Target, an anti-sigma factor antagonist: MHIRGDHAELVVGGRLDVRSAADARTVLHAAIDDGADDLVLNLTELDSWDATGLGVIMGAHRRAGRAGRRLVLRGVPPQMQRLLVATRLHRILAIEGGIAADSLPRV

Starting minibinder, 66 residues: LYEAFYRFFAELDDPDAVYTPETRRLMEEARRKLNEYIAQGAEGSPEELREVVRKVRRFFAALAAQ

Backbone model:
């Protein structure tokens, strides 16, 4: 797992899971605390993730909101999009470009 | 529905959370079940998702009681 970027955009690559969660949380929270504009979280290089990893993303969303900033998700993996739709969390997250139509339930 | 998951993810991301052994066991069970759903590509049946929700709700019931 690696994270690079600045206070405006962070690129998370590799694995975002229980093993990397603490490090990822520390980096994300520092970037949120150190800036003033939207923070883009770029997930295009993410290879794998689990529930704990998504928990870190949700925590960053909440922290940004408390700081008056917005966390914007870029490049959300298709599997993650499906989970966000199934749980309806996509309605409270800022997702760049929105949800792909094939990730939405037909009902 | 999203309220249960929103709250659950907050608990998963709280390094300072303190649970009784029973509450921790239920949290871990719910997390494990959610990870199984994710491993299937998040394409599980509505019944499979409801099972995750049931385990999440059992965790919160125990949390409220501790």
């Amino acid at each position: 797992m690696h994270i690079r970027g600045d206070h405006a955009e962070l690129v998370v690559g590799g694995r975002l899971d229980v093993r990397s969660a603490a490090d990822a949380r520390t980096v994300l929270h520092a970037a949120i605390d150190d800036g003033a504009d939207d923070l883009v979280l770029n997930l295009t290089e993410l290879d794998s993730w689990d529930a704990t990893g998504l928990g870190v993303i949700m925590g960053a969303h909440r922290r940004a909101g408390r700081a008056g900033r917005r966390l914007v998700l870029r490049g959300v993996p298709p599997q993650m999009q499906r989970l966000l739709v199934a749980t309806r969390l996509h309605r409270i997250l800022a997702i760049e470009g929105g949800i792909a139509a094939d990730s939405l339930p037909r009902v | 529905l999203y309220e249960a998951f929103y709250r659950f993810f907050a608990e998963l991301d709280d390094p300072d959370a303190v649970y009784t052994p029973e509450t921790r066991r239920l949290m871990e069970e719910a997390r494990r079940k959610l990870n199984e759903y994710i491993a299937q590509g998040a394409e599980g049946s509505p019944e499979e998702l409801r099972e995750v929700v049931r385990k999440v709700r059992r965790f919160f019931a125990a949390l409220a009681a501790q």

The target site was largely helical, with a nonpolar surface (W49, A51, L54, G55, M58, L83, A86, L89, I92) accompanied by the arginines R25, R62, R82 and R88. Nothing was measured experimentally; all structures and binding effects are computational predictions. Each candidate carried changes to the binder and was compared with the working design, initially the starting sequence, which was replaced only by a better candidate.

## Candidate 1

L1A, N35M and Y37I replaced residues touching target R88, the A51 backbone and L83, respectively. On a quick pass, they seemed to hurt predicted binding. Binder positions 1 and 37 lost contact, and M35 traded a hydrogen bond for packing on target D50 and A51. Any of these losses could have mattered.

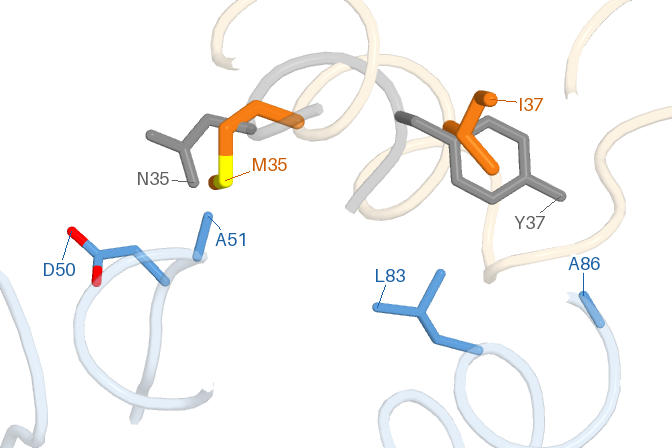
N35M and Y37I near target D50, A51 and L83, with old side chains gray, new ones orange and target residues blue. In every panel, a dashed line is a polar contact in that particular model; only those that persist from model to model count as bonds in the text.

## Candidate 2

P15D changed a proline grazing target R25, and G41D a glycine whose backbone hydrogen-bonded to target R82. The modeled complex suggested about the same binding. Each aspartate formed a salt bridge with its arginine, but binder A42 and E43 lost packing, perhaps cancelling the gain.

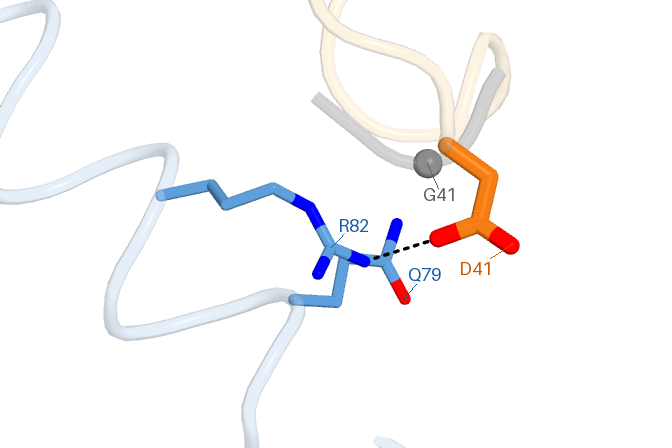
G41D near target Q79 and R82.

## Candidate 3

The change was Y2A, removing a ring that lay against target R88 and L89. The predicted hold was neither tighter nor looser, and the change was set aside. Alanine touched target R88 and I92, while binder F5 reached target L89, suggesting that the ring was dispensable.

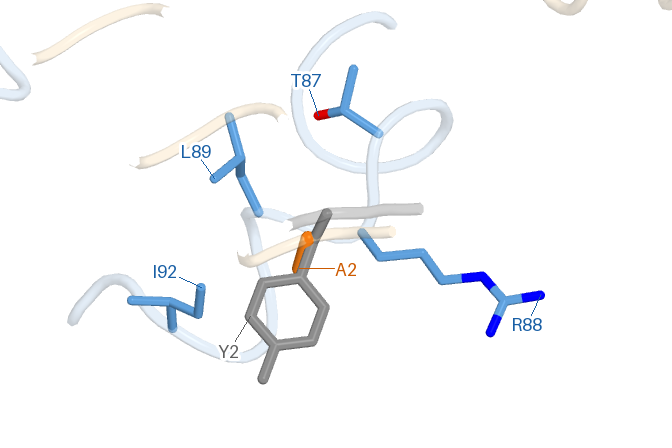
Y2A near target R88, L89 and I92.

## Candidate 4

L1F and L34S altered contacts with target R88 and A51, while F9I replaced a ring spanning target A51, L54, G55, M58 and L89. The set seemed to hurt predicted binding. Binder I9 kept only target A51 and L54, and the other new residues made little contact. Reduced nonpolar coverage was a likely cause.

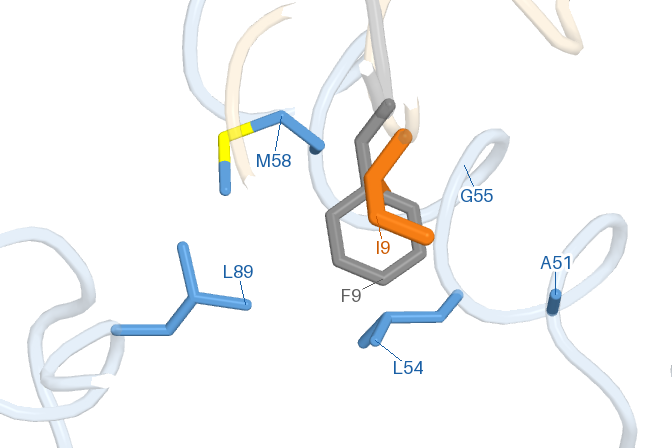
F9I near target A51, L54, M58 and L89.

## Candidate 5

A39S changed a residue that only brushed target Q79. The model suggested essentially unchanged binding. Serine found no lasting partner, consistent with a peripheral position.

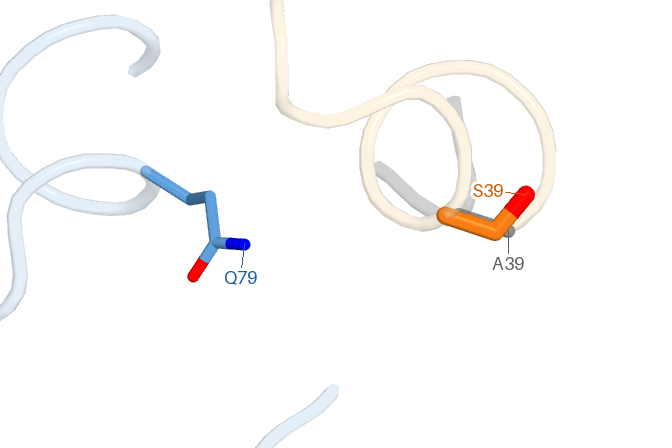
A39S near target Q79.

## Candidate 6

The changes were A10S, at the fringe of target R62; A42L, against target R82 and L83; and L49V, against target A86. The predicted hold was looser. Serine hydrogen-bonded to target R62 and leucine added target Q79, but binder V49 and E43 lost their contacts, which may have outweighed those additions.

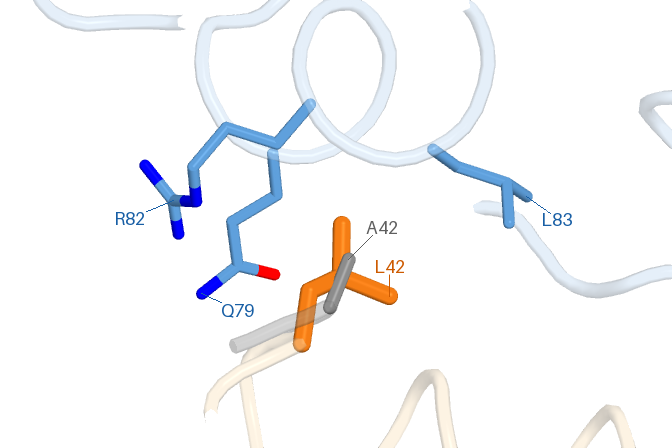
A42L near target Q79, R82 and L83.

## Candidate 7

D13K reversed a charge paired with target R25, and R31M replaced a residue skimming target V18, A51 and T52. A quick pass predicted weaker binding. Methionine settled on target A51, but the salt bridge was gone and lysine sat near target R62. A positive charge probably suited this arginine-rich edge poorly, though it was not tested alone.

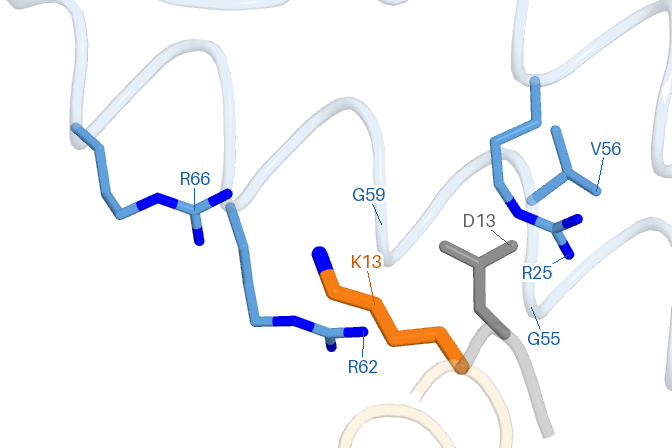
D13K near target R25, G55 and R62.

## Candidate 8

F9Q put a polar amide in place of the ring covering target A51, L54, G55, M58 and L89. The modeled complex suggested looser binding. Glutamine hydrogen-bonded to the target G55 backbone but lost target A51 and L89. The bond apparently could not repay the lost packing and the cost of stripping water from an amide.

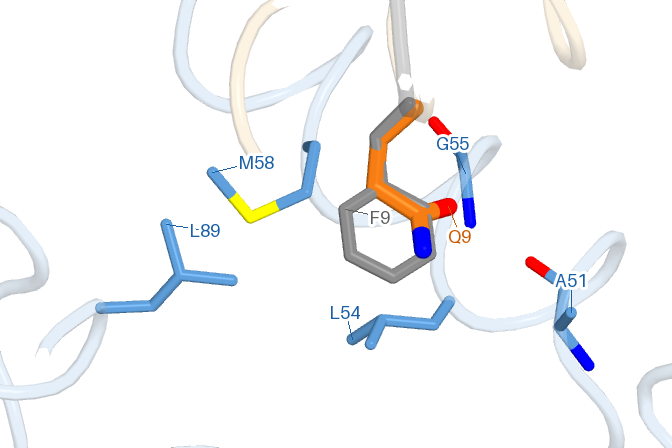
F9Q near target A51, G55, M58 and L89.

## Candidate 9

The change was I38L, at a side chain resting on target W49, A51 and L83. The predicted hold loosened. Leucine lost target A51, and binder A42 and E43 also shed packing. Since the two side chains are the same size, the position of the branch probably mattered.

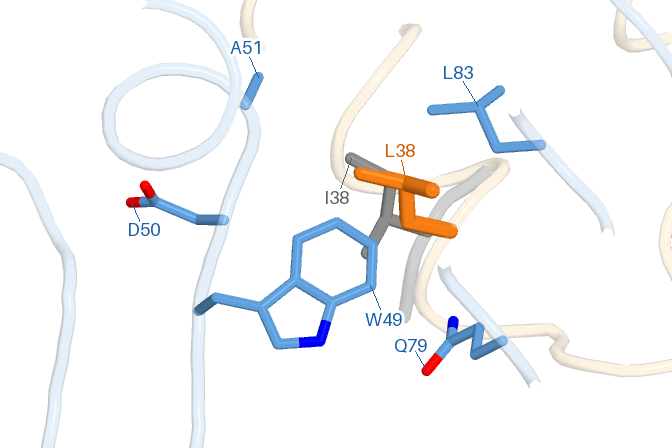
I38L near target W49, A51 and L83.

## Candidate 10

Y6S removed a ring contacting target M58, R62, L89 and I92; D13P removed the partner of target R25; and N35Y replaced a hydrogen bond donor to target A51. Predicted binding seemed to suffer badly. No reliable pose emerged, so new contacts could not be read. Lost packing, a lost salt bridge and proline in a helix were all plausible causes.

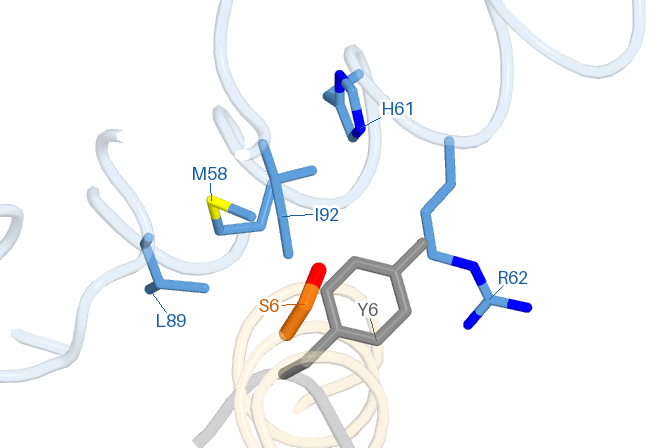
Y6S with target M58, R62, L89 and I92.

## Candidate 11

N35I replaced the amide bonded to the target A51 backbone, and A42W enlarged a residue against target R82 and L83. Modeling suggested far looser binding. The binder could not be placed with confidence. Tryptophan may have crowded the site, and isoleucine's side chain cannot hydrogen-bond, but neither change was isolated.

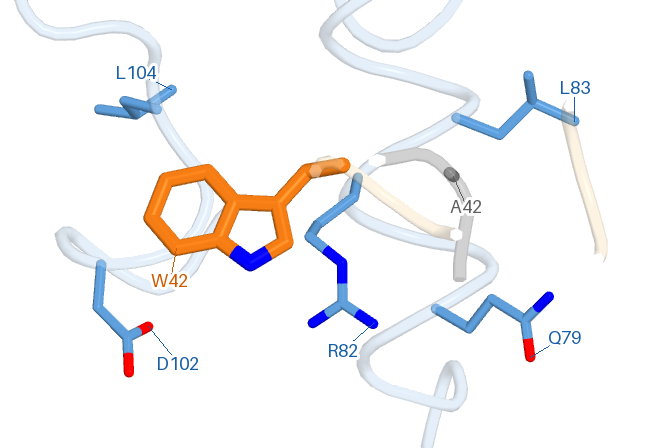
A42W, laid onto the earlier design's pose, near target Q79, R82 and L83.

## Candidate 12

The changes were F5L, at a contact with target T87; A42V, with target R82 and L83; and L49M, with target A86. The computed hold was looser. Leucine kept its partner, but valine disengaged and methionine made only glancing contact. Binder G41 and E43 lost their bonds to target R82, suggesting a displaced loop.

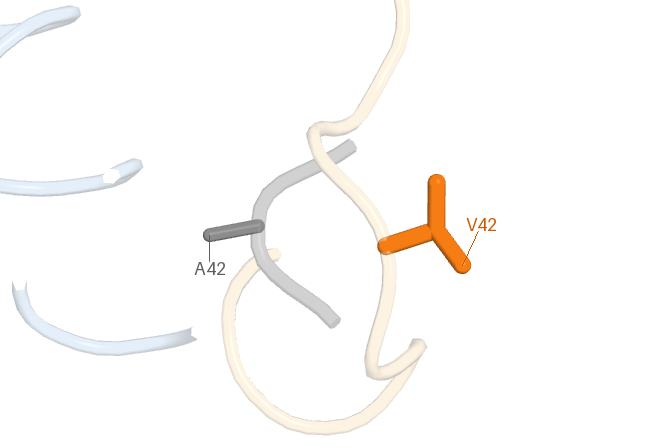
A42V, with the old binder laid onto the new pose and no target residue close enough to draw.

## Candidate 13

L1S and A39Q changed residues beside target R88 and Q79, while I38W enlarged the side chain on target W49, A51 and L83. Together they seemed to hurt predicted binding. Tryptophan added packing on target D50 and Q79 but lost A51, and binder S1, G41 and A42 lost contacts. Its bulk may have pushed the adjoining loop away.

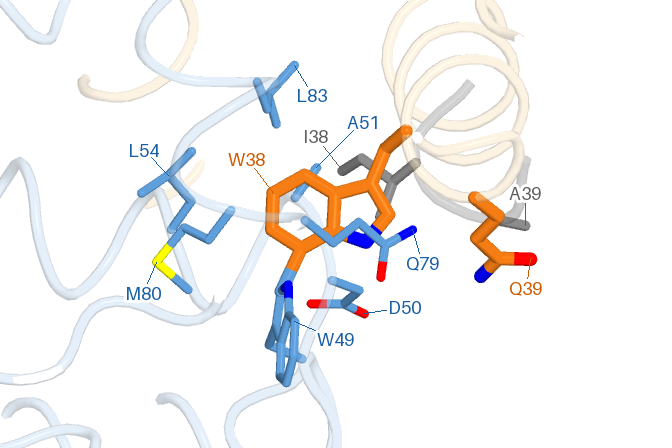
I38W and A39Q near target W49, A51, Q79 and L83.

## Candidate 14

A10L lengthened a residue that scarcely reached target R62, and E43R reversed a charge paired with target R82. The modeled complex suggested tighter binding, and this became the working design. Leucine lay against target M58 and R62, while arginine still touched target R82 despite their like charges. The added packing seemed the likelier benefit, although the changes were not separated.

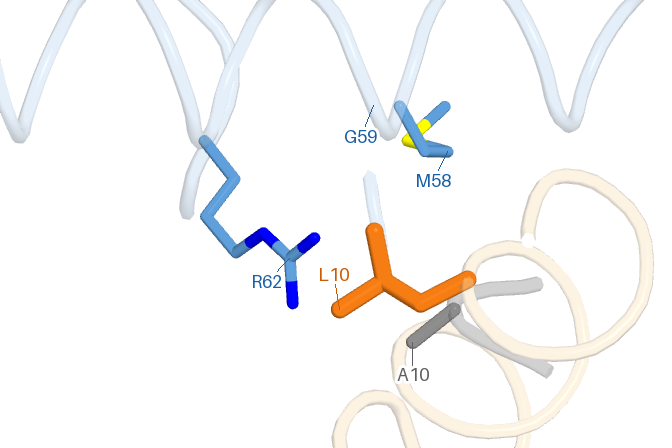
A10L near target M58, G59 and R62.

## Candidate 15

The change was Y2A again, with the tyrosine now touching target R88, L89 and I92. The predicted hold was tighter, and the change was kept. Alanine retained those partners, binder F5 gained target L89, and binder Y6 hydrogen-bonded to the target R62 backbone. The smaller residue may have let the first helix seat better in this background, given its neutral result in candidate 3.

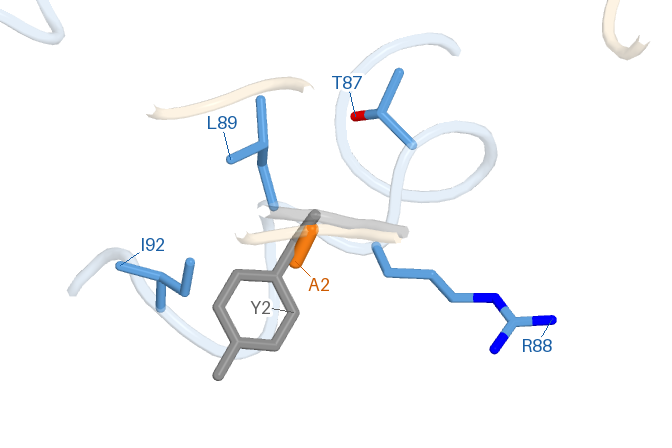
Y2A near target T87, R88, L89 and I92.

## Candidate 16

Y37N replaced a ring leaning on target L83. On a quick pass, it seemed to hurt predicted binding. Asparagine hardly reached that leucine and was probably too short and polar to cover it, even though binder L34 and I38 gained contacts.

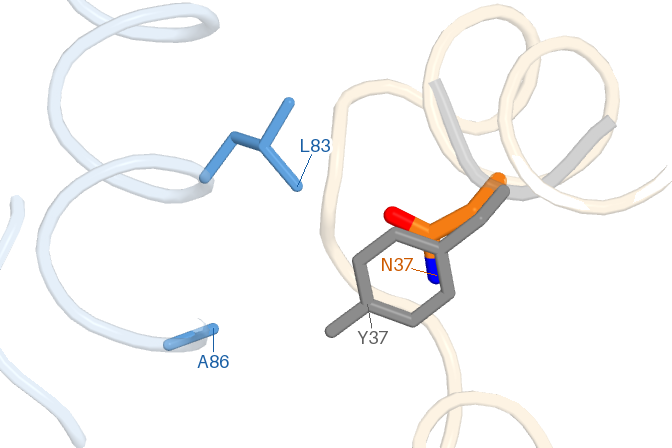
Y37N near target L83 and A86.

## Candidate 17

L49F enlarged the residue on target A86, while E28L and F60L changed positions without persistent target contact. The model suggested tighter binding, and all three entered the working design. Phenylalanine covered target A86 and T87, and binder L34 gained target L83. Broader packing was a plausible reason, though indirect effects of the other changes remained possible.

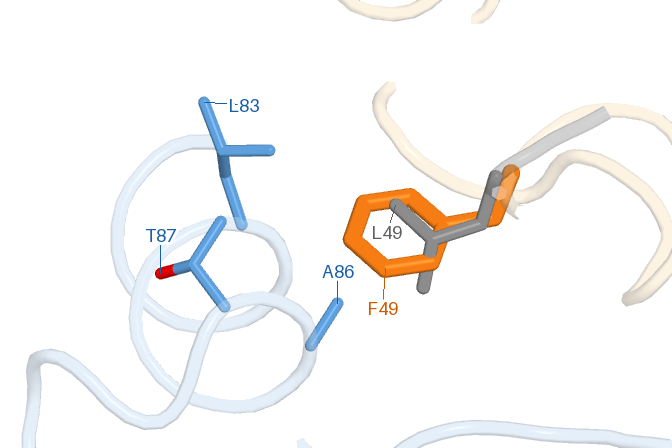
L49F near target L83, A86 and T87.

## Candidate 18

The changes were F5M, on target T87 and L89; R31A, loosely beside target V18, A51 and T52; and N35Y, at the bond to the target A51 backbone. The predicted hold was looser. Methionine kept its partners, alanine had none, and tyrosine hydrogen-bonded to target D50 and T52 instead of A51. These mixed contacts did not clearly explain the result.

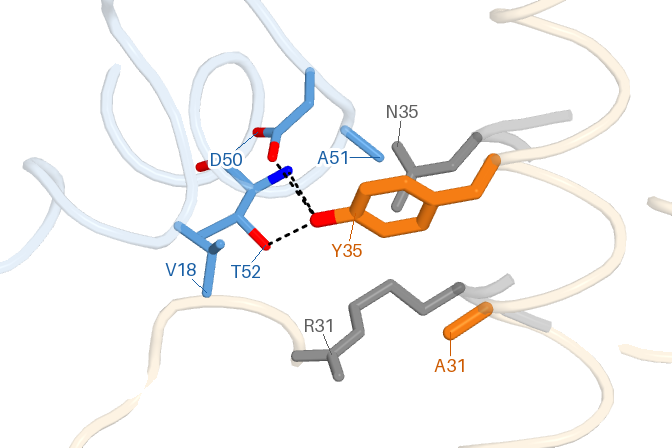
N35Y and R31A near target V18, D50, A51 and T52.

## Candidate 19

Y6T removed a ring that packed against target M58, H61 and L89 and hydrogen-bonded to H61 and the R62 backbone; L12Q altered a contact with target A51. The pair seemed to hurt predicted binding. Threonine kept only target M58, and glutamine merely grazed target A51 and G55, so the first helix probably lost too much grip.

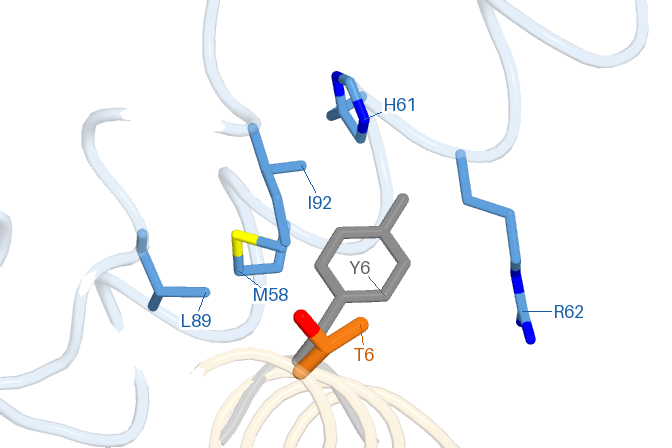
Y6T near target M58, H61, R62 and L89.

## The final design and the target's preferences

Candidate 17 was the best overall and was predicted to bind far better than the start. It carried Y2A, A10L, E28L, E43R, L49F and F60L.

Final sequence: LAEAFYRFFLELDDPDAVYTPETRRLMLEARRKLNEYIAQGARGSPEEFREVVRKVRRFLAALAAQ

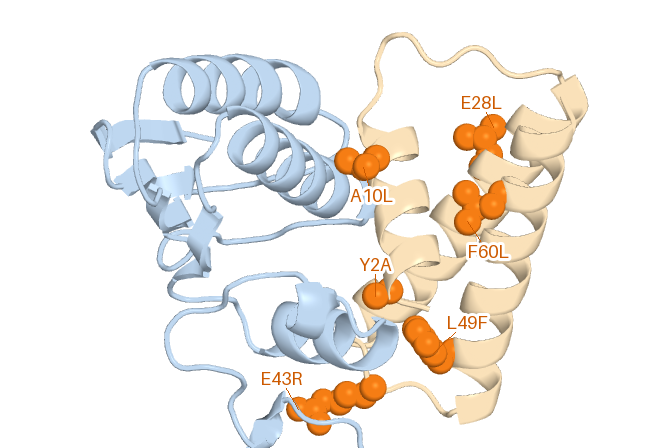
The final complex, with the target pale blue, the binder pale orange and side chains that differ from the start as orange spheres.

The predictions favored broad nonpolar coverage: aromatic binder residues F9 across target A51, L54, G55, M58 and L89, and Y37 on target L83, with the specific shape of binder I38 beside target W49 and A51. Single changes supported each of these. Grouped changes pointed less firmly to binder Y6 and L10 around target M58, and binder F49 over target A86 and T87. Alanine at binder position 2 helped only once A10L and E43R were present.

Among polar contacts, the favored designs kept an acid, binder D13, facing target R25, and an amide, binder N35, bonded to the target A51 backbone, though neither was tested alone. The predictions argued against shorter polar replacements for the rings at binder positions 6, 9 and 37, and against leucine or tryptophan at 38. Every candidate that enlarged binder A42 also fared worse. New hydrogen bonds or salt bridges did not by themselves ensure tighter predicted binding.